Researcher: How does a nanobody grip a surface where greasy side chains, charges and exposed backbone lie side by side? That is the problem on the bacterial UPF0102 protein HRbin20_01499.

The target sequence is: MDRHSTGRRGEHLAEQFLLEQGYRIVTRNFRLGRHGEIDLIAYDGAALVFIEVKYRRTATYGTPEDAITAAKRRQLRRIAEGFLAITALEAREYRFDVIAIEEGADGSIAIRHWRNAFW

The starting nanobody is: QVQLVESGGGLVQAGGSLRLSCAASGRTISDYFMGWFRQAPGKERESVAAIIVSLGITHYADSVKGRFTISRDNSKNTVYLQMNSLKPEDTAVYYCAAQPLGLRRGGRIYRYWGQGTQVTVSS

This is the structural model for those sequences.
């Protein structure tokens, strides 16, 4: 399975999970030129949420879940700023979440949602 | 505080050109997010163009791509919108907006707005 197929599967699962939780999807795979992309952007009520999706086929617990690096946090904040500047969308709160998805060999899916995971 | 004053609007025939200016005062805007927005009667305000120099980004709405150009003259503390090949559907009030860099945890992204300038394109 190539990188694009794996990325789309994780994002699809995350999107479905968010819809079940009452989120409104605003956009998928928002790219800000060479600065990179945000996987999902959605409203959670009055909050506008920028979502990083992590997808793995192996359900291994070993080390703690990888923290988003300072460099990655800066990157995602800049992309979010660009998104807001381009769209002029308003929200009472802006938030960055992480959704981690692990798919087992038997096809089982485990989803963990870290609200307000970083800033 | 930053005050924004638009100018350059008016009546123009379809196919013509106009150059809008947004002069800023109070603070230097060299590192601000700057955008042009428009609102036609009965419609919601929409983004037209944005410039974020520190990020190397210019962005245009699909409806104006190839016809409009946003630019900046830092020595005059001014942002421009060059509008070419104007169409009747470009008729609207055009607004300039500005925001300092730095994502805040909530609220409106564009803090400063101009009063607007009318652009009317006759067929």
């Amino acid at each position: 399975m190539d990188r694009h197929s794996t990325g789309r599967r994780g994002e699809h699962l995350a999107e479905q999970f968010l819809l079940e939780q009452g989120y409104r999807i605003v956009t998928r795979n928002f790219r800000l030129g060479r600065h990179g992309e945000i996987d999902l952007i959605a409203y959670d009520g009055a909050a506008l949420v920028f979502i990083e999706v992590k997808y793995r086929r192996t359900a291994t617990y070993g080390t703690p879940e990888d923290a988003i690096t300072a460099a990655k946090r800066r990157q995602l904040r800049r992309i979010a700023e660009g998104f807001l500047a381009i769209t002029a969308l308003e929200a009472r709160e802006y938030r960055f979440d992480v959704i981690a998805i692990e798919e087992g060999a038997d096809g089982s899916i485990a989803i963990r949602h870290w609200r307000n995971a970083f800033w | 505080q930053v005050q924004l004053v638009e100018s350059g609007g008016g009546l123009v025939q379809a196919g013509g050109s106009l150059r809008l200016s947004c002069a800023a005062s109070g603070r230097t805007i060299s590192d601000y997010f700057m955008g042009w927005f428009r609102q036609a009667p009965g419609k919601e305000r929409e983004s037209v163009a944005a410039i974020i120099v520190s990020l190397g980004i210019t962005h245009y709405a699909d409806s104006v791509k190839g016809r409009f150009t946003i630019s900046r003259d830092n020595s005059k503390n001014t942002v421009y919108l060059q509008m070419n090949s104007l169409k009747p559907e470009d008729t609207a009030v055009y607004y300039c907006a500005a925001q300092p860099l730095g994502l805040r945890r909530g609220g409106r992204i564009y803090r400063y707005w101009g009063q607007g300038t009318q652009v009317t394109v006759s067929s």

Modeller: All the structures and outcomes here are computed, and none is measured. Numbering runs sequentially along each chain, with no antibody scheme. The site spans a target helix, from R77 to I86, the loop after it and nearby strands. Each variant is compared with the parent, the best design so far.

Researcher: What happens with F33L in the binder's CDR1 together with I57A in CDR2?

Modeller: Predicted binding is much weaker. In the parent, F33 rests against the target's E81 and A85, and I57 against its L32. Both edits remove hydrophobic surface, but the variant has no reliable docked position, so neither can be singled out.

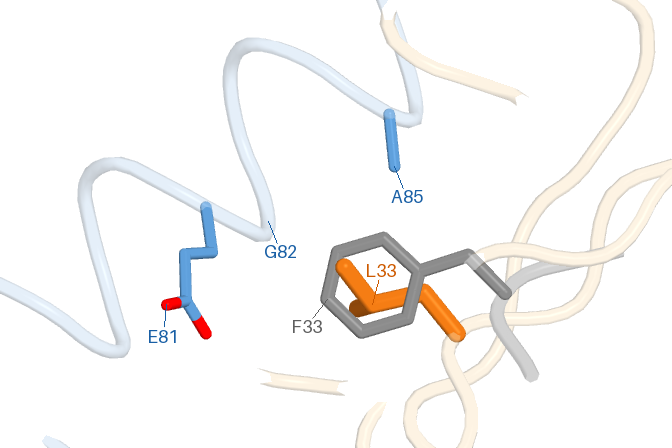
F33L beside target E81, G82 and A85, with the old side chain gray, the new one orange and target residues blue. Each close-up shows one of several predicted models, with close polar atoms joined by dashes; a bond that most other predictions lack is treated as absent in the text.

Researcher: And L103Y, in CDR3?

Modeller: That also makes predicted binding much weaker. The binder's L103 nestles among target E81, F96 and W119, while the tyrosine variant finds no convincing pose. A larger, rigid ring with a hydroxyl may not fit there.

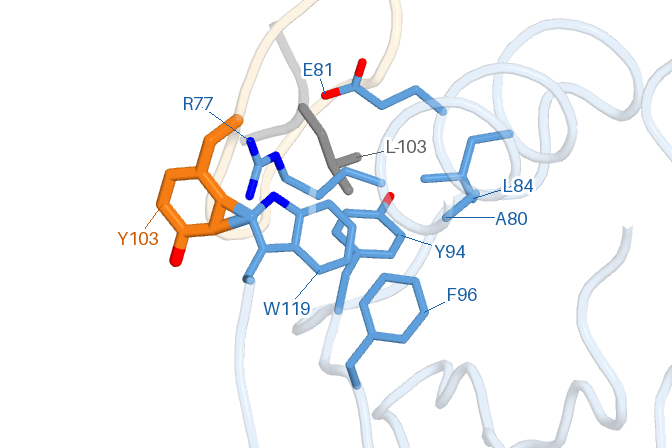
L103Y with target R77, A80, E81, L84, Y94, F96 and W119.

Researcher: What about F33N?

Modeller: Predicted binding is stronger, and this becomes the parent. Where phenylalanine lay against target E81 and A85, asparagine hydrogen-bonds to E81. The binder also gains packing from I52 on G82, Q99 on A85 and I109 on Y94. A small amide plausibly suits the acidic neighbour and lets the surrounding loops settle.

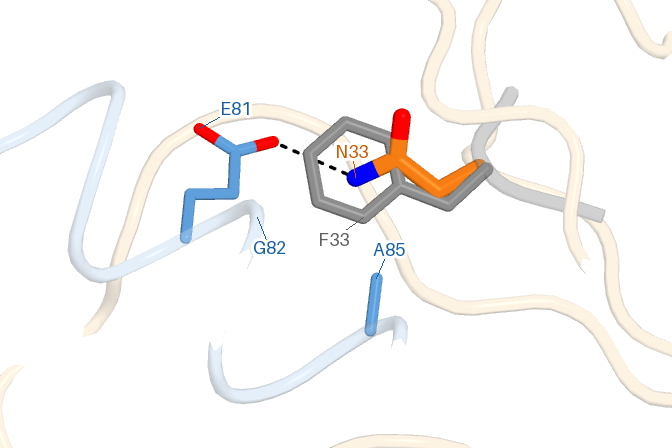
F33N beside target E81, G82 and A85.

Researcher: With N33 in place, how does G102S in CDR3 fare?

Modeller: It gives weaker predicted binding. The binder's G102 hydrogen-bonds through its backbone to target E81, whereas serine keeps no lasting contact. Glycine may allow a backbone shape or a close approach that a side chain hinders.

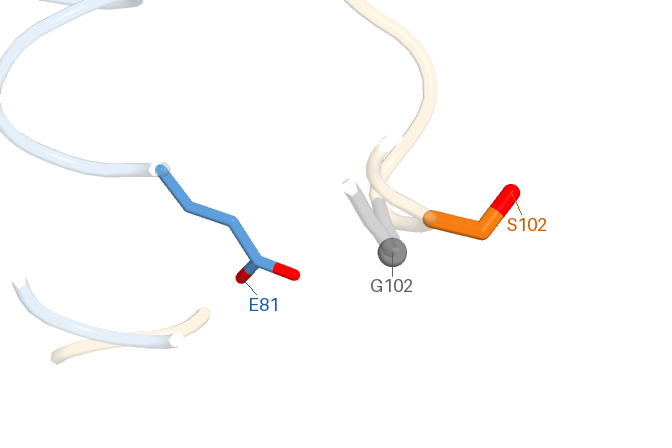
G102S near target E81.

Researcher: And G102R at the same position?

Modeller: Again, predicted binding is weaker. Arginine could in principle pair with target E81, but it makes no stable contact. The backbone bond goes, as does the binder's N33 bond to E81. Both substitutions suggest that this spot needs glycine.

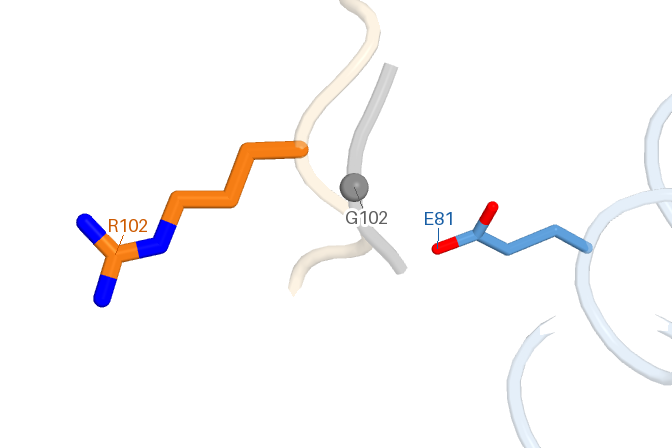
G102R near target E81.

Researcher: What does I57L do in CDR2?

Modeller: Predicted binding is about the same, so I57 stays. Isoleucine only grazes target L32 and H35 in this parent, and leucine packs against both. The closer contact between similarly greasy groups brings no evident benefit.

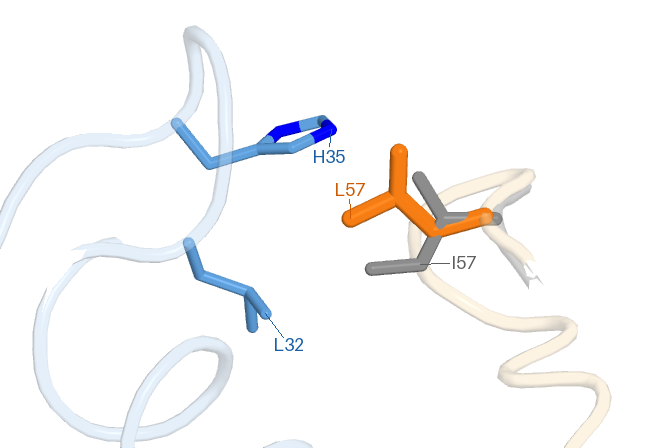
I57L beside target L32 and H35.

Researcher: Suppose CDR3 takes L101Y and G107D together.

Modeller: The pair leaves predicted binding much weaker. Binder residue 101 just brushes target E81 either way. G107 bonds backbone to backbone with target A91 and also hydrogen-bonds to Y94, but aspartate keeps only the Y94 link. The binder's R105 loses its backbone pairing with Y94, and I52 leaves G82. New contacts, from binder S54 to E81 and L103 to L84 and Y94, do not compensate. Disturbed backbone pairing is a plausible cause, though the edits are not separated.

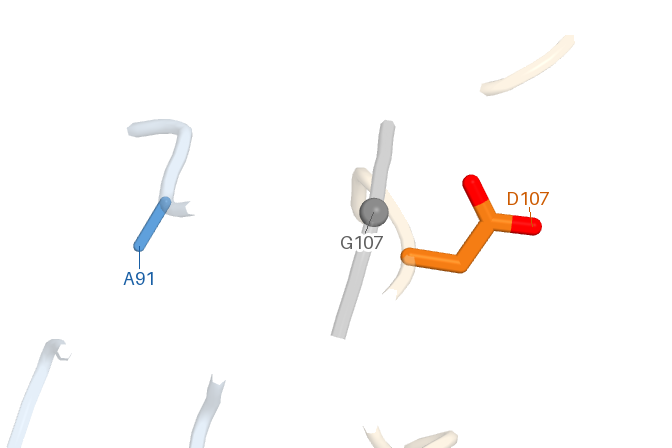
G107D beside target A91.

Researcher: Back in CDR2, what about L55V?

Modeller: There is little change in predicted binding, and the parent stays. Like leucine, valine touches target L32, H35 and R78 and keeps the backbone hydrogen bond to H35. Leucine's extra length appears dispensable.

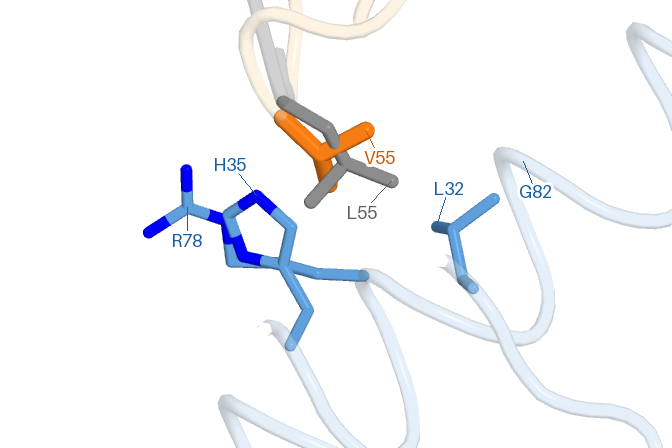
L55V with target L32, H35, R78 and G82.

Researcher: How do R104I and R105F fare together in CDR3?

Modeller: Predicted binding becomes much weaker. The binder's R104 only skims target Y94 and W119, while R105 pairs with the Y94 backbone and lies against W119. The variant has no dependable pose. Trading flexible, charged side chains for greasy ones may upset the loop, but either edit could be responsible.

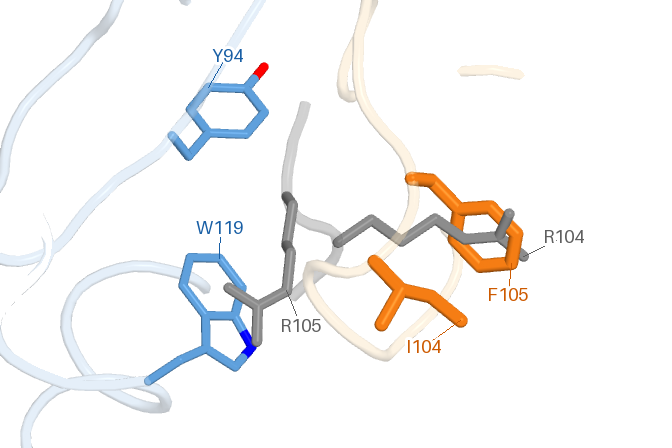
R105F and R104I near target Y94 and W119, with the variant laid onto the earlier design's pose.

Researcher: And R105K alone?

Modeller: Predicted binding is essentially unchanged, so arginine is kept. Lysine preserves both the backbone pairing with target Y94 and the packing on W119. Either long, positive side chain seems able to lie along the tryptophan ring.

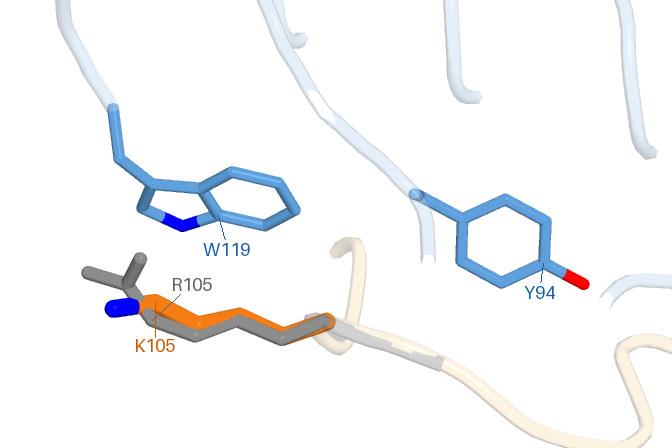
R105K beside target Y94 and W119.

Researcher: What comes of S54K in CDR2?

Modeller: It leaves predicted binding about level, and is not carried forward. Serine sits at the fringe of target R78 and E81, and lysine holds no persistent contact. The added charge probably faces solvent.

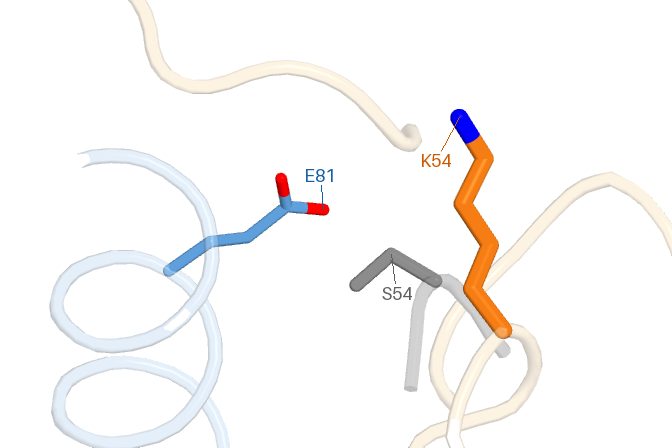
S54K near target E81.

Researcher: What about L55E, next door?

Modeller: Here predicted binding is stronger, making this the new parent. Leucine's contacts with target L32, H35 and R78 give way to glutamate packing against R34 and forming a salt bridge with it. The binder's L103 gains a backbone hydrogen bond to E81. Lost are the bonds from binder N33 to E81 and framework S47 to the I86 backbone, along with I52's packing on G82. The charge pair may help outweigh those losses, suggesting that this edge of the site welcomes a polar partner.

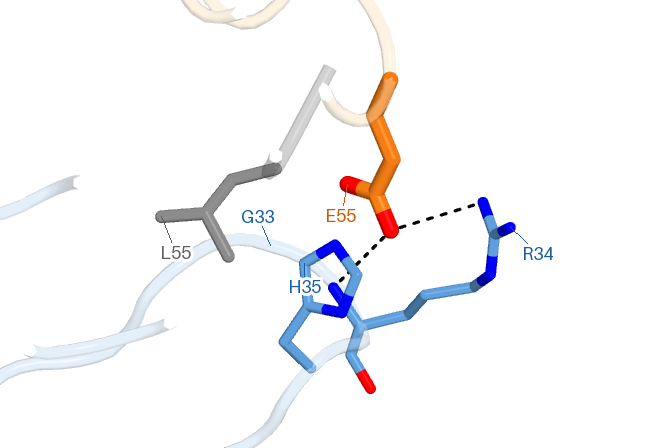
L55E with target G33, R34 and H35, the old binder laid onto the new pose.

Researcher: From there, what do E55N in CDR2 and I109P in CDR3 do?

Modeller: Together they yield stronger predicted binding, and both enter the parent. Asparagine gives up the salt bridge to target R34, but hydrogen-bonds to the L32 backbone and rests on H35. Isoleucine touched target L84 and Y94, whereas proline fits against L84, A88, L89 and E90, where the helix runs into the loop. The binder's I52 also gains contact with L32, and L103 with Y94. Proline may stiffen CDR3 in a useful shape, but the gain cannot be divided between the edits.

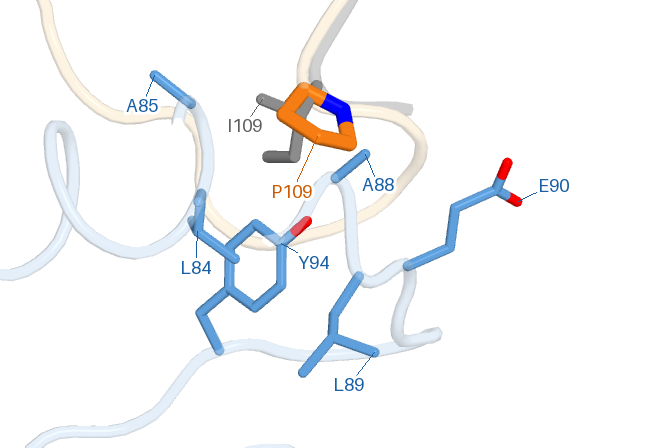
I109P with target L84, A85, A88, L89, E90 and Y94.

Researcher: What if that position then changes by P109L?

Modeller: The result is much weaker predicted binding. Leucine reaches target L84 and Y94, as isoleucine did, and loses A88, L89 and E90. The binder's Q99 drops its hydrogen bond to the E81 backbone, and L103 leaves Y94. In this parent, proline's compact ring seems to offer something that hydrophobic bulk cannot replace.

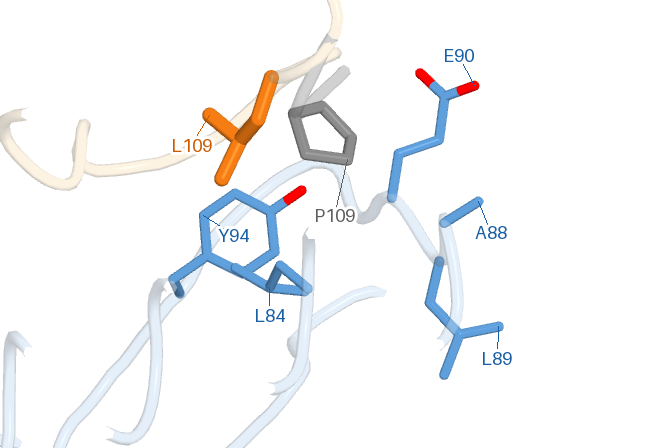
P109L with target L84, A88, L89, E90 and Y94.

Researcher: And N33F in CDR1 combined with G107K in CDR3?

Modeller: Predicted binding is much weaker, and the parent stands. The binder's N33 touches target A85, while phenylalanine spreads over G82, A85 and I86. Lysine loses glycine's backbone bonds to A91 and Y94, and scarcely reaches Y94. The binder shifts: its I57 meets R34 and H35 and its L103 meets L84, but I52 and N55 let go of L32, and S54 of H35. Either edit could contribute, since phenylalanine fares worse than asparagine earlier and both replacements of G107 lose the A91 bond.

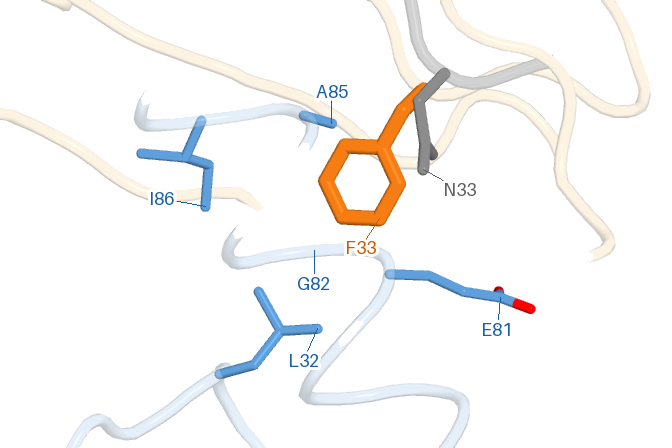
N33F with target L32, E81, G82, A85 and I86.

Researcher: Which design is best overall?

Modeller: The one carrying F33N, L55N and I109P relative to the start. Its predicted binding is much stronger than the starting nanobody's, and its interface is modelled with confidence.

Its sequence is: QVQLVESGGGLVQAGGSLRLSCAASGRTISDYNMGWFRQAPGKERESVAAIIVSNGITHYADSVKGRFTISRDNSKNTVYLQMNSLKPEDTAVYYCAAQPLGLRRGGRPYRYWGQGTQVTVSS

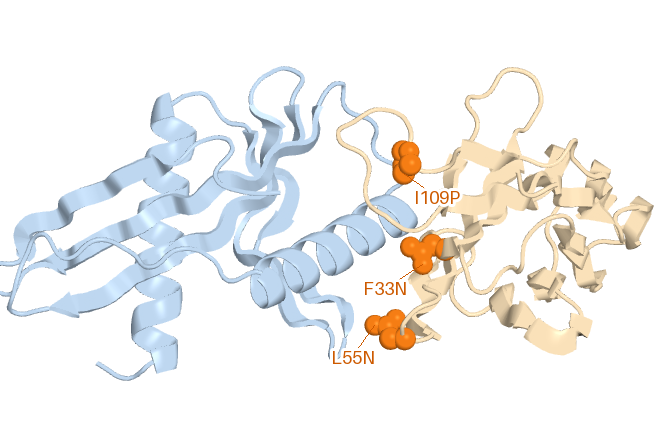
The whole final complex, with the target pale blue, the binder pale orange and the side chains that differ from the start as orange spheres.

Researcher: So what does this target want from a binder?

Modeller: The predictions favor a CDR3 that matches the target's backbone as well as its side chains. Binder G102 bonds to E81, G107 to A91 and Y94, and arginine or lysine at 105 pairs with Y94 while lying on W119. Leucine at 103 sits among target R77, Y94, F96 and W119, and proline at 109 fits the end of the helix. Binder Q99, Y110, H59 and F37 add contacts along that helix and the loop beyond, though no edit tests them.

Outside CDR3, they favor asparagine over phenylalanine at binder position 33, even though its bond to E81 does not persist, and a polar residue at 55, facing target L32 to H35. Positions 54 and 57 tolerate the single edits tried, without gain.

They argue against side chains at 102, tyrosine at 103 and leucine at 109. Replacing G107 or making both 104 and 105 hydrophobic also looks unfavorable, although that evidence comes only from paired edits.